Nanobody edits against a rhodanese-related sulfurtransferase

The surface this nanobody covers combines the N-terminal stretch of its target with neighbouring strands, loops and helices. That target is a rhodanese-related sulfurtransferase from Bacillota. All structures and outcomes here are computed predictions, untested by experiment.

Target sequence: MGLFNLFKHVDINAEVEAMKAIENAVLLDVRSKEEYLGGHIPGSKNVPVENIEKVVDVIADKNTPVFVYCLRGSRSASAVSAMEKMGYTNAKSIGGIVSYKGKTVIGSN

Starting nanobody: DVQLVESGGGLVQAGGSLRLSCAASGFIILIFLVYWGRQAPGKGREWVSGMSSEGGDTAYASSVKGRFTISRDNAKNTLYLQMNNLKPEDTALYYCAKQQGSSGWVKIDFDSSYWGQGTQVTVSS

In silico complex, binder last:
């Protein structure tokens, strides 16, 4: 049993804005390939959570600050837990795209 | 390698002040939840104060609110705890901690945190 809600909710909009000030930060979408193609945050990379071990091929430097999102937040928390075990010490979950109010793009770009 | 090194503890008379430092390496302190905890002899760990990532929102345990101030220096990758009006019950080993990345909720979980070896604070009456 852990402590709950000591700080305000994570806000994906604030997180995406804040990452712009961090050199070499990567935005990672861990939804399925189809979900990503149907609309994603511009500049994000896609590694579905069920294949998260392949993140080493996408983000080789394990010191990279990685901001991880999914649809609603649960898959991104799981992905970050796995990535931390792989040595990604600067990875964090930023919630879900359902709460994102900025522009999205369609396709593999 | 995540590493947290606390310093600034010591012996102080009741009513006195100390400033603790926590030098962090292996991660960027700005982007994570970081906090101070303490453990008195023969007692369990107690959360003292925390600072969220971006925006730097702070929170304090009721026992220290108004007396302790958490802060950080992002350029030095260092967390601080200014402790004023110290009391004998503040005597403890003080440690800083980095909590692993979290979901859309920010909560403290001692078992899933990286933490340092601590710095002893002893407050005499």
């Amino acid at each position: 049993m852990g402590l709950f809600n000591l700080f305000k909710h994570v806000d994906i909009n604030a997180e995406v804005e804040a990452m712009k000030a961090i050199e070499n930060a990567v935005l990672l979408d861990v939804r399925s390939k189809e979900e990503y193609l149907g609309g994603h945050i511009p500049g994000s990379k896609n590694v579905p959570v069920e294949n998260i071990e392949k993140v080493v091929d996408v983000i080789a430097d394990k010191n990279t600050p990685v901001f991880v999102y999914c649809l609603r937040g649960s898959r991104s928390a799981s992905a970050v837990s796995a990535m931390e075990k792989m040595g990604y010490t600067n990875a964090k979950s930023i919630g879900g795209i359902v709460s994102y109010k900025g522009k999205t793009v369609i396709g593999s770009n | 390698d995540v590493q947290l090194v606390e310093s600034g503890g010591g012996l102080v008379q009741a009513g006195g002040s100390l400033r603790l430092s926590c030098a962090a390496s292996g991660f960027i302190i700005l982007i994570f939840l970081v906090y101070w905890g303490r453990q008195a002899p023969g007692k369990g760990r107690e959360w003292v104060s925390g600072m969220s990532s971006e925006g730097g929102d702070t929170a304090y345990a009721s026992s220290v609110k108004g007396r302790f101030t958490i802060s950080r220096d992002n350029a030095k990758n260092t967390l601080y705890l200014q402790m004023n009006n110290l009391k004998p019950e503040d005597t403890a080993l003080y440690y800083c901690a980095k909590q692993q990345g979290s979901s859309g909720w920010v909560k403290i979980d001692f078992d899933s945190s990286y933490w340092g070896q601590g710095t002893q604070v002893t407050v005499s009456s």

Numbering runs sequentially along each chain and follows no antibody scheme. Each design edits the template, the best nanobody so far, and only a predicted gain is carried forward.

Changing glycine 26 to phenylalanine in CDR1 makes no appreciable predicted difference. Both residues hydrogen bond to the target's Thr89 through the backbone, and the ring adds no steady contact of its own.

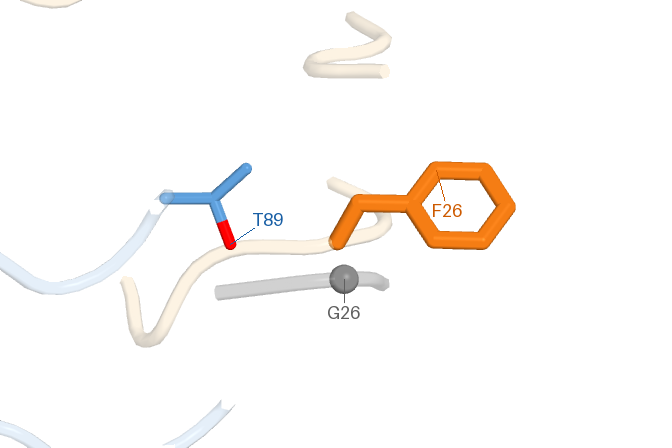
Glycine 26 to phenylalanine near target Thr89, with the old residue gray, the new one orange and the target blue. In every panel, a dashed line is a polar contact in that particular model; only those that persist from model to model count as bonds in the text.

Pairing leucine 30 to isoleucine with glutamate 54 to asparagine gives a predicted gain. Neither residue at position 30 holds a steady contact. In CDR2, Glu54 lies against the target's Ala18, whereas Asn54 hydrogen bonds to its Glu15. Removing a negative charge near that glutamate plausibly helps, though the edits are not tested separately. Both enter the template.

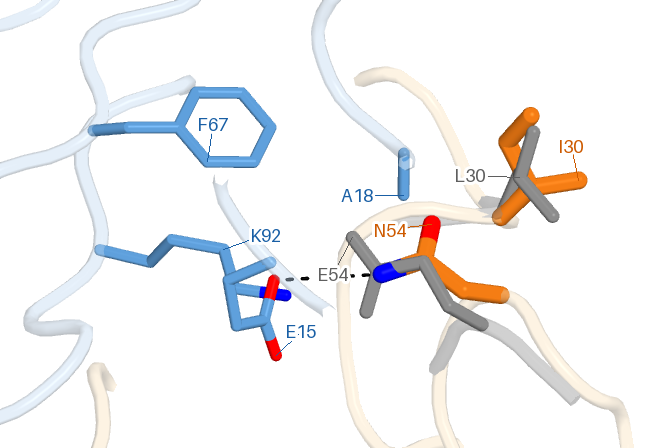
Glutamate 54 to asparagine and leucine 30 to isoleucine, with target Glu15, Ala18, Phe67 and Lys92.

With tyrosine 35 to leucine and glycine 101 to asparagine, the prediction stays level. Position 35 has no lasting contact either way, while position 101 gives up its backbone hydrogen bond to target Glu84. The nanobody shifts, losing some contacts with the target's Leu6 and Phe7 and making new ones with Leu3 and Leu6, which may compensate.

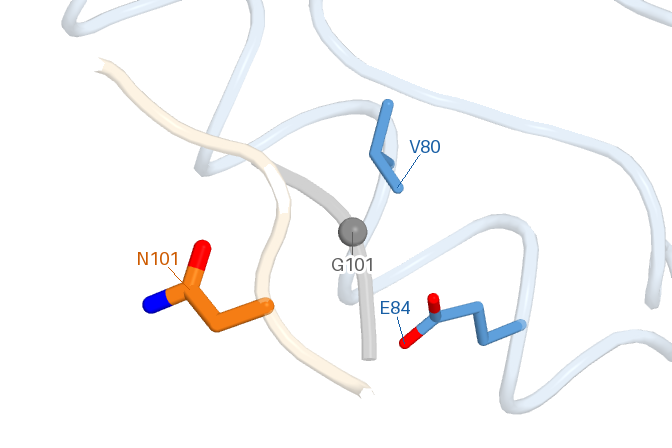
Glycine 101 to asparagine, near target Val80 and Glu84.

Aspartate 57 to asparagine plus valine 106 to isoleucine brings a predicted loss. Asn57 settles against target Phe7, but Ile106 only grazes that ring, on which valine rests, and the binder's Trp105 loses target His9. A disturbed CDR3 may outweigh the added contact.

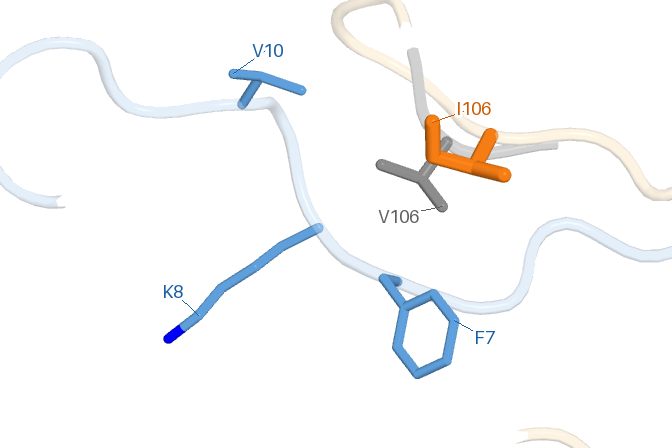
Valine 106 to isoleucine, with target Phe7, Lys8 and Val10.

Editing phenylalanine 32 to tyrosine and serine 52 to threonine causes a large predicted loss. In the template, Phe32 lies against the target's Asn90 and Ala91, and Ser52 against its Phe7. The design cannot be placed reliably, so crowding by the extra hydroxyl or methyl group is only a guess.

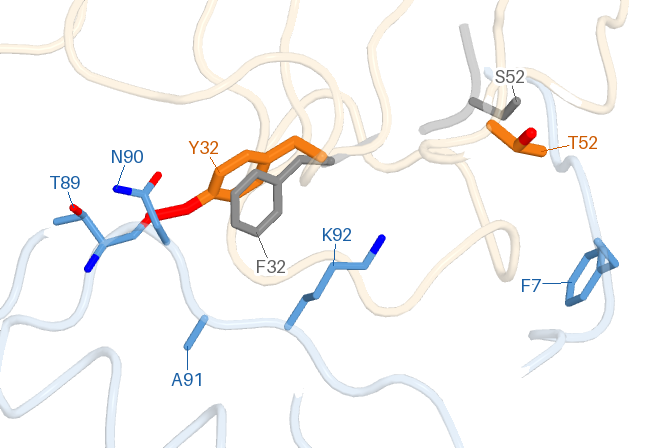
Phenylalanine 32 to tyrosine and serine 52 to threonine, with target Phe7, Asn90 and Ala91.

For lysine 98 to glutamate in CDR3, the result is a large predicted loss. Lys98 only brushes target Glu84 and Thr89, yet no dependable binding arrangement emerges once its charge is reversed. Repulsion from Glu84 is a reasonable inference, since charges interact without close packing.

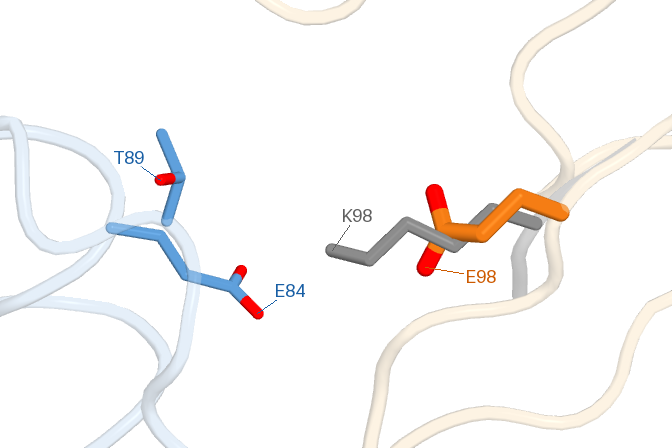
Lysine 98 to glutamate, near target Glu84 and Thr89.

Combining aspartate 57 to alanine with serine 103 to lysine leaves the prediction about unchanged. Position 57 still skims target Phe7, and position 103 surrenders only a faint touch on target Ala77. The binder's Trp105 again loses target His9, so that contact appears dispensable here.

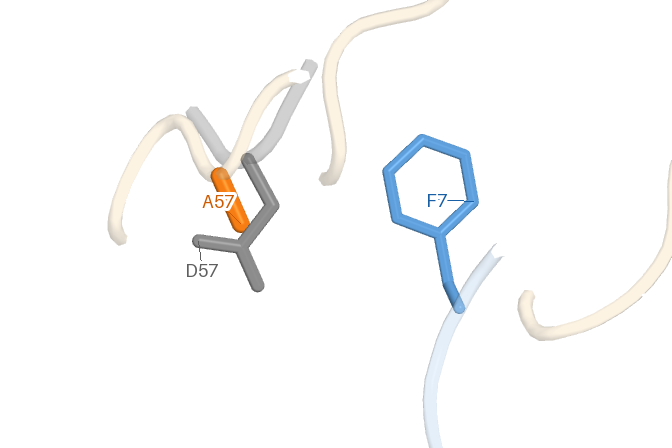
Aspartate 57 to alanine, beside target Phe7.

Threonine 58 to tyrosine with glutamine 100 to leucine yields a predicted loss. Position 58 remains at the fringe of target Phe7. Gln100 rests against target Glu84, which Leu100 scarcely reaches. A hydrocarbon is probably a poor partner for that carboxylate, although either edit could be responsible.

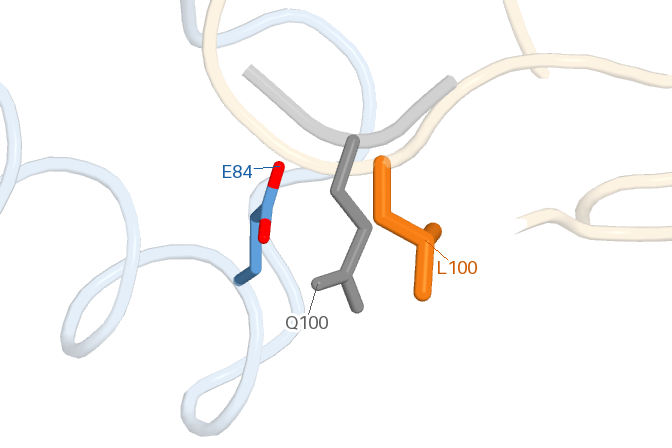
Glutamine 100 to leucine, beside target Glu84.

Switching serine 53 to glutamate ends in a predicted loss. Serine's hydrogen bond to target Lys92 becomes a salt bridge, but the new carboxylate also sits close to target Glu15. That repulsion may cost more than the bridge returns: a new charge has to suit all its neighbours.

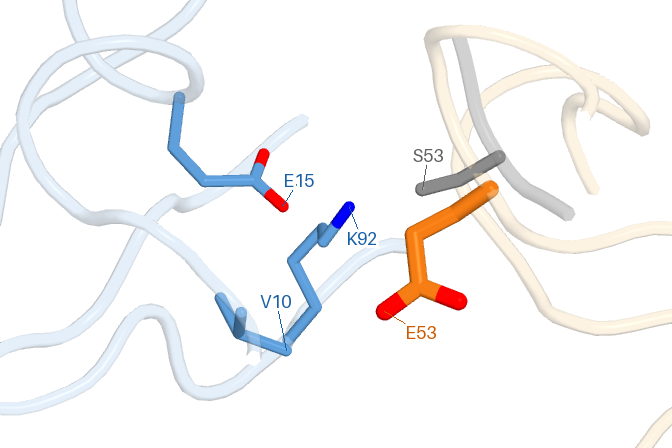
Serine 53 to glutamate, with target Val10, Glu15 and Lys92.

Glycine 26 to isoleucine produces a large predicted loss. Glycine's backbone bonds to target Thr89, while this design has no trustworthy placement. Since phenylalanine is tolerated here, size alone is an unlikely cause. Isoleucine branches right beside the backbone and may hinder the shape this loop needs.

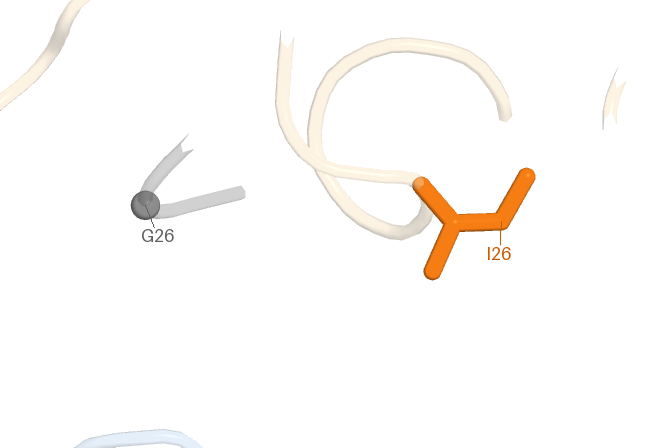
Glycine 26 to isoleucine, with the design laid onto the template's pose.

Together, phenylalanine 32 to proline and leucine 33 to histidine lead to a large predicted loss. The template's residues cover the target's Asn90, Ala91 and Phe7, and without them the nanobody's position is uncertain. Proline constrains the backbone and histidine is more polar than leucine, so either could undo that packing.

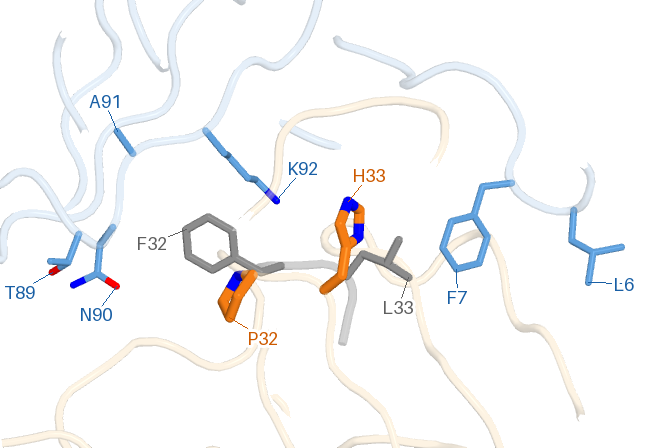
Phenylalanine 32 to proline and leucine 33 to histidine, with target Leu6, Phe7, Asn90 and Ala91.

A design carrying serine 102 to arginine and serine 103 to valine shows a predicted loss. Both serines touch the target lightly, as does Arg102, while Val103 nestles against its Ser93, Ile94 and Gly95. The contacts do not explain the result, a reminder that more packing need not be better.

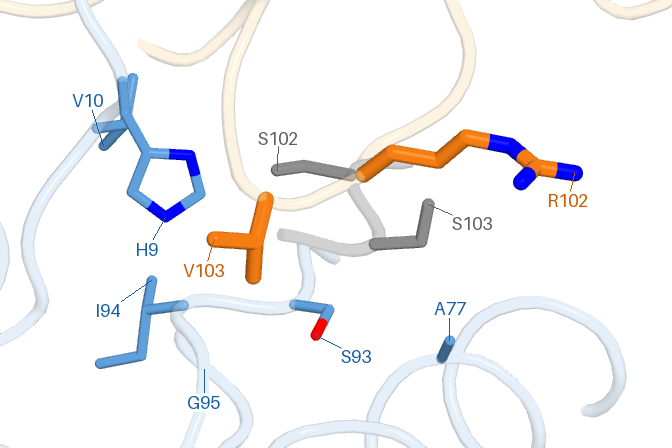
Serine 102 to arginine and serine 103 to valine, with target Ala77, Ser93, Ile94 and Gly95.

From glutamine 100 to serine comes a predicted gain. Where glutamine merely leans on target Glu84, serine hydrogen bonds to it, and the binder's Ile108 picks up target Leu3 and Phe7. A short hydrogen bond donor seems to suit this spot, consistent with the loss in the design containing Leu100. Ser100 joins the template.

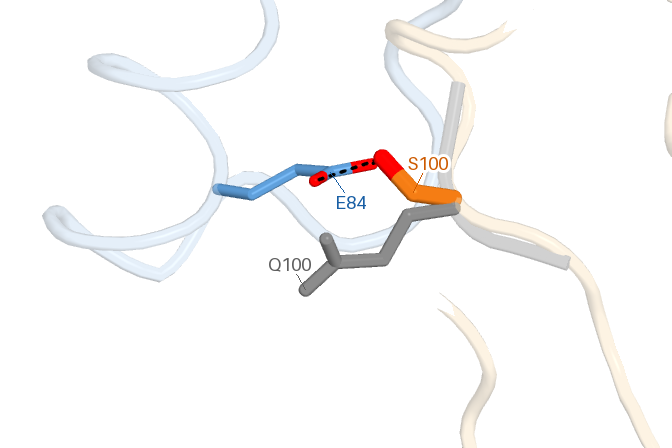
Glutamine 100 to serine, beside target Glu84.

Glycine 104 to tyrosine alongside valine 106 to threonine is predicted to be roughly neutral. Tyr104 reaches the target's Val10, Gly73, Ser93 and Gly95, where glycine has no steady partner. Thr106 keeps target Lys8 but trades Asn5 and His9 for Phe7, hydrogen bonding to its backbone. The binder's Ile108 loses that phenylalanine, so the changes may cancel.

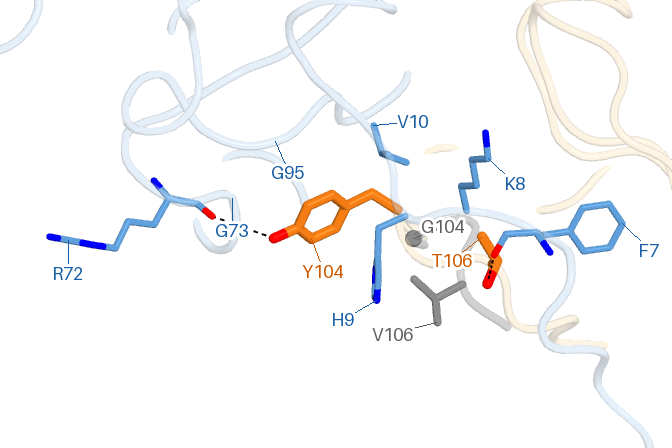
Glycine 104 to tyrosine and valine 106 to threonine, with target Phe7, Lys8, Val10, Gly73 and Gly95.

After glycine 50 to leucine, the prediction holds steady. Glycine hardly meets target Phe7, while leucine sits against target Leu6. New contacts form elsewhere too, but the binder's Leu33 and Ile108 both lose their packing with target Phe7, suggesting an even exchange.

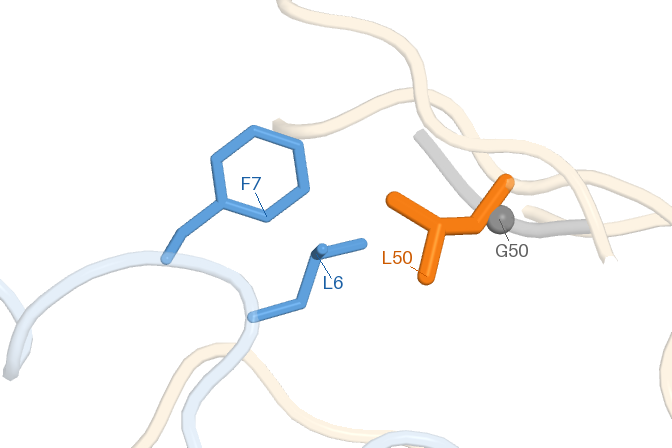
Glycine 50 to leucine, near target Leu6 and Phe7.

Asparagine 54 to phenylalanine with tryptophan 105 to tyrosine delivers a predicted gain. Phe54 forgoes the hydrogen bond to target Glu15 and instead spreads across the target's Glu15, Ala18, Ile22 and Phe67, a largely hydrophobic patch that should suit a ring. Tyr105 fits against target Val10 and Lys92, whereas tryptophan only grazes Val10. Either edit or both may contribute, and both are kept.

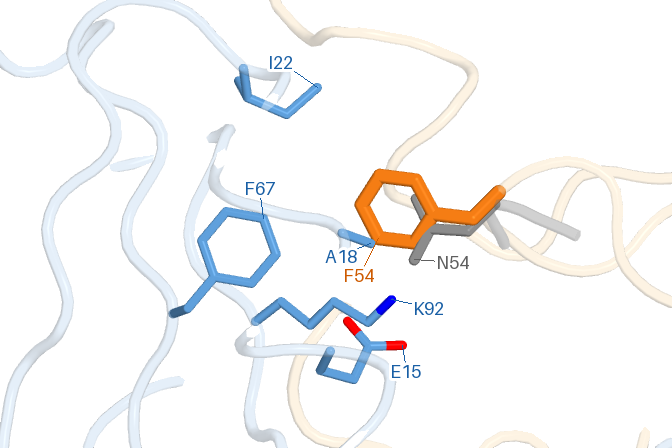
Asparagine 54 to phenylalanine, with target Glu15, Ala18, Ile22 and Phe67.

This design is the best overall, a large predicted gain over the start, from which it differs by Ile30, Phe54, Ser100 and Tyr105.

Final nanobody: DVQLVESGGGLVQAGGSLRLSCAASGFIIIIFLVYWGRQAPGKGREWVSGMSSFGGDTAYASSVKGRFTISRDNAKNTLYLQMNNLKPEDTALYYCAKQSGSSGYVKIDFDSSYWGQGTQVTVSS

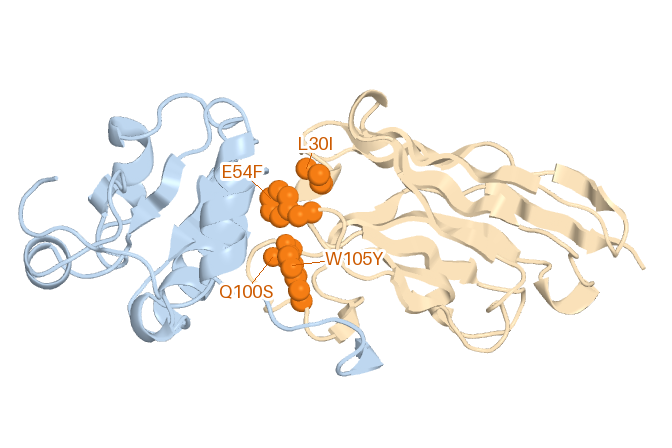
The whole final complex, with the target pale blue, the binder pale orange and side chains that differ from the start as orange spheres.

The predictions favor a binder that meets the target's Leu3, Leu6 and Phe7 with hydrophobic side chains, here Leu33, Trp47 and Ile108, while CDR3 pairs backbone to backbone with that N-terminal stretch. In CDR1, Ile31 and Phe32 supply packing, and positions 26, 28 and 31 supply backbone hydrogen bonds, along target Thr89 to Lys92. The predictions also favor a small hydrogen bond donor at binder position 100, facing target Glu84, and the aromatic pair Phe54 and Tyr105, tested only together.

They argue against acidic side chains at binder positions 53 and 98, both near target glutamates, and against isoleucine at 26. Phe32, Leu33 and Ser52 are safest left alone, though that evidence comes from paired edits. Extra bulk at positions 50 and 102 to 104 brings no predicted gain in the designs tried, even where it adds contacts.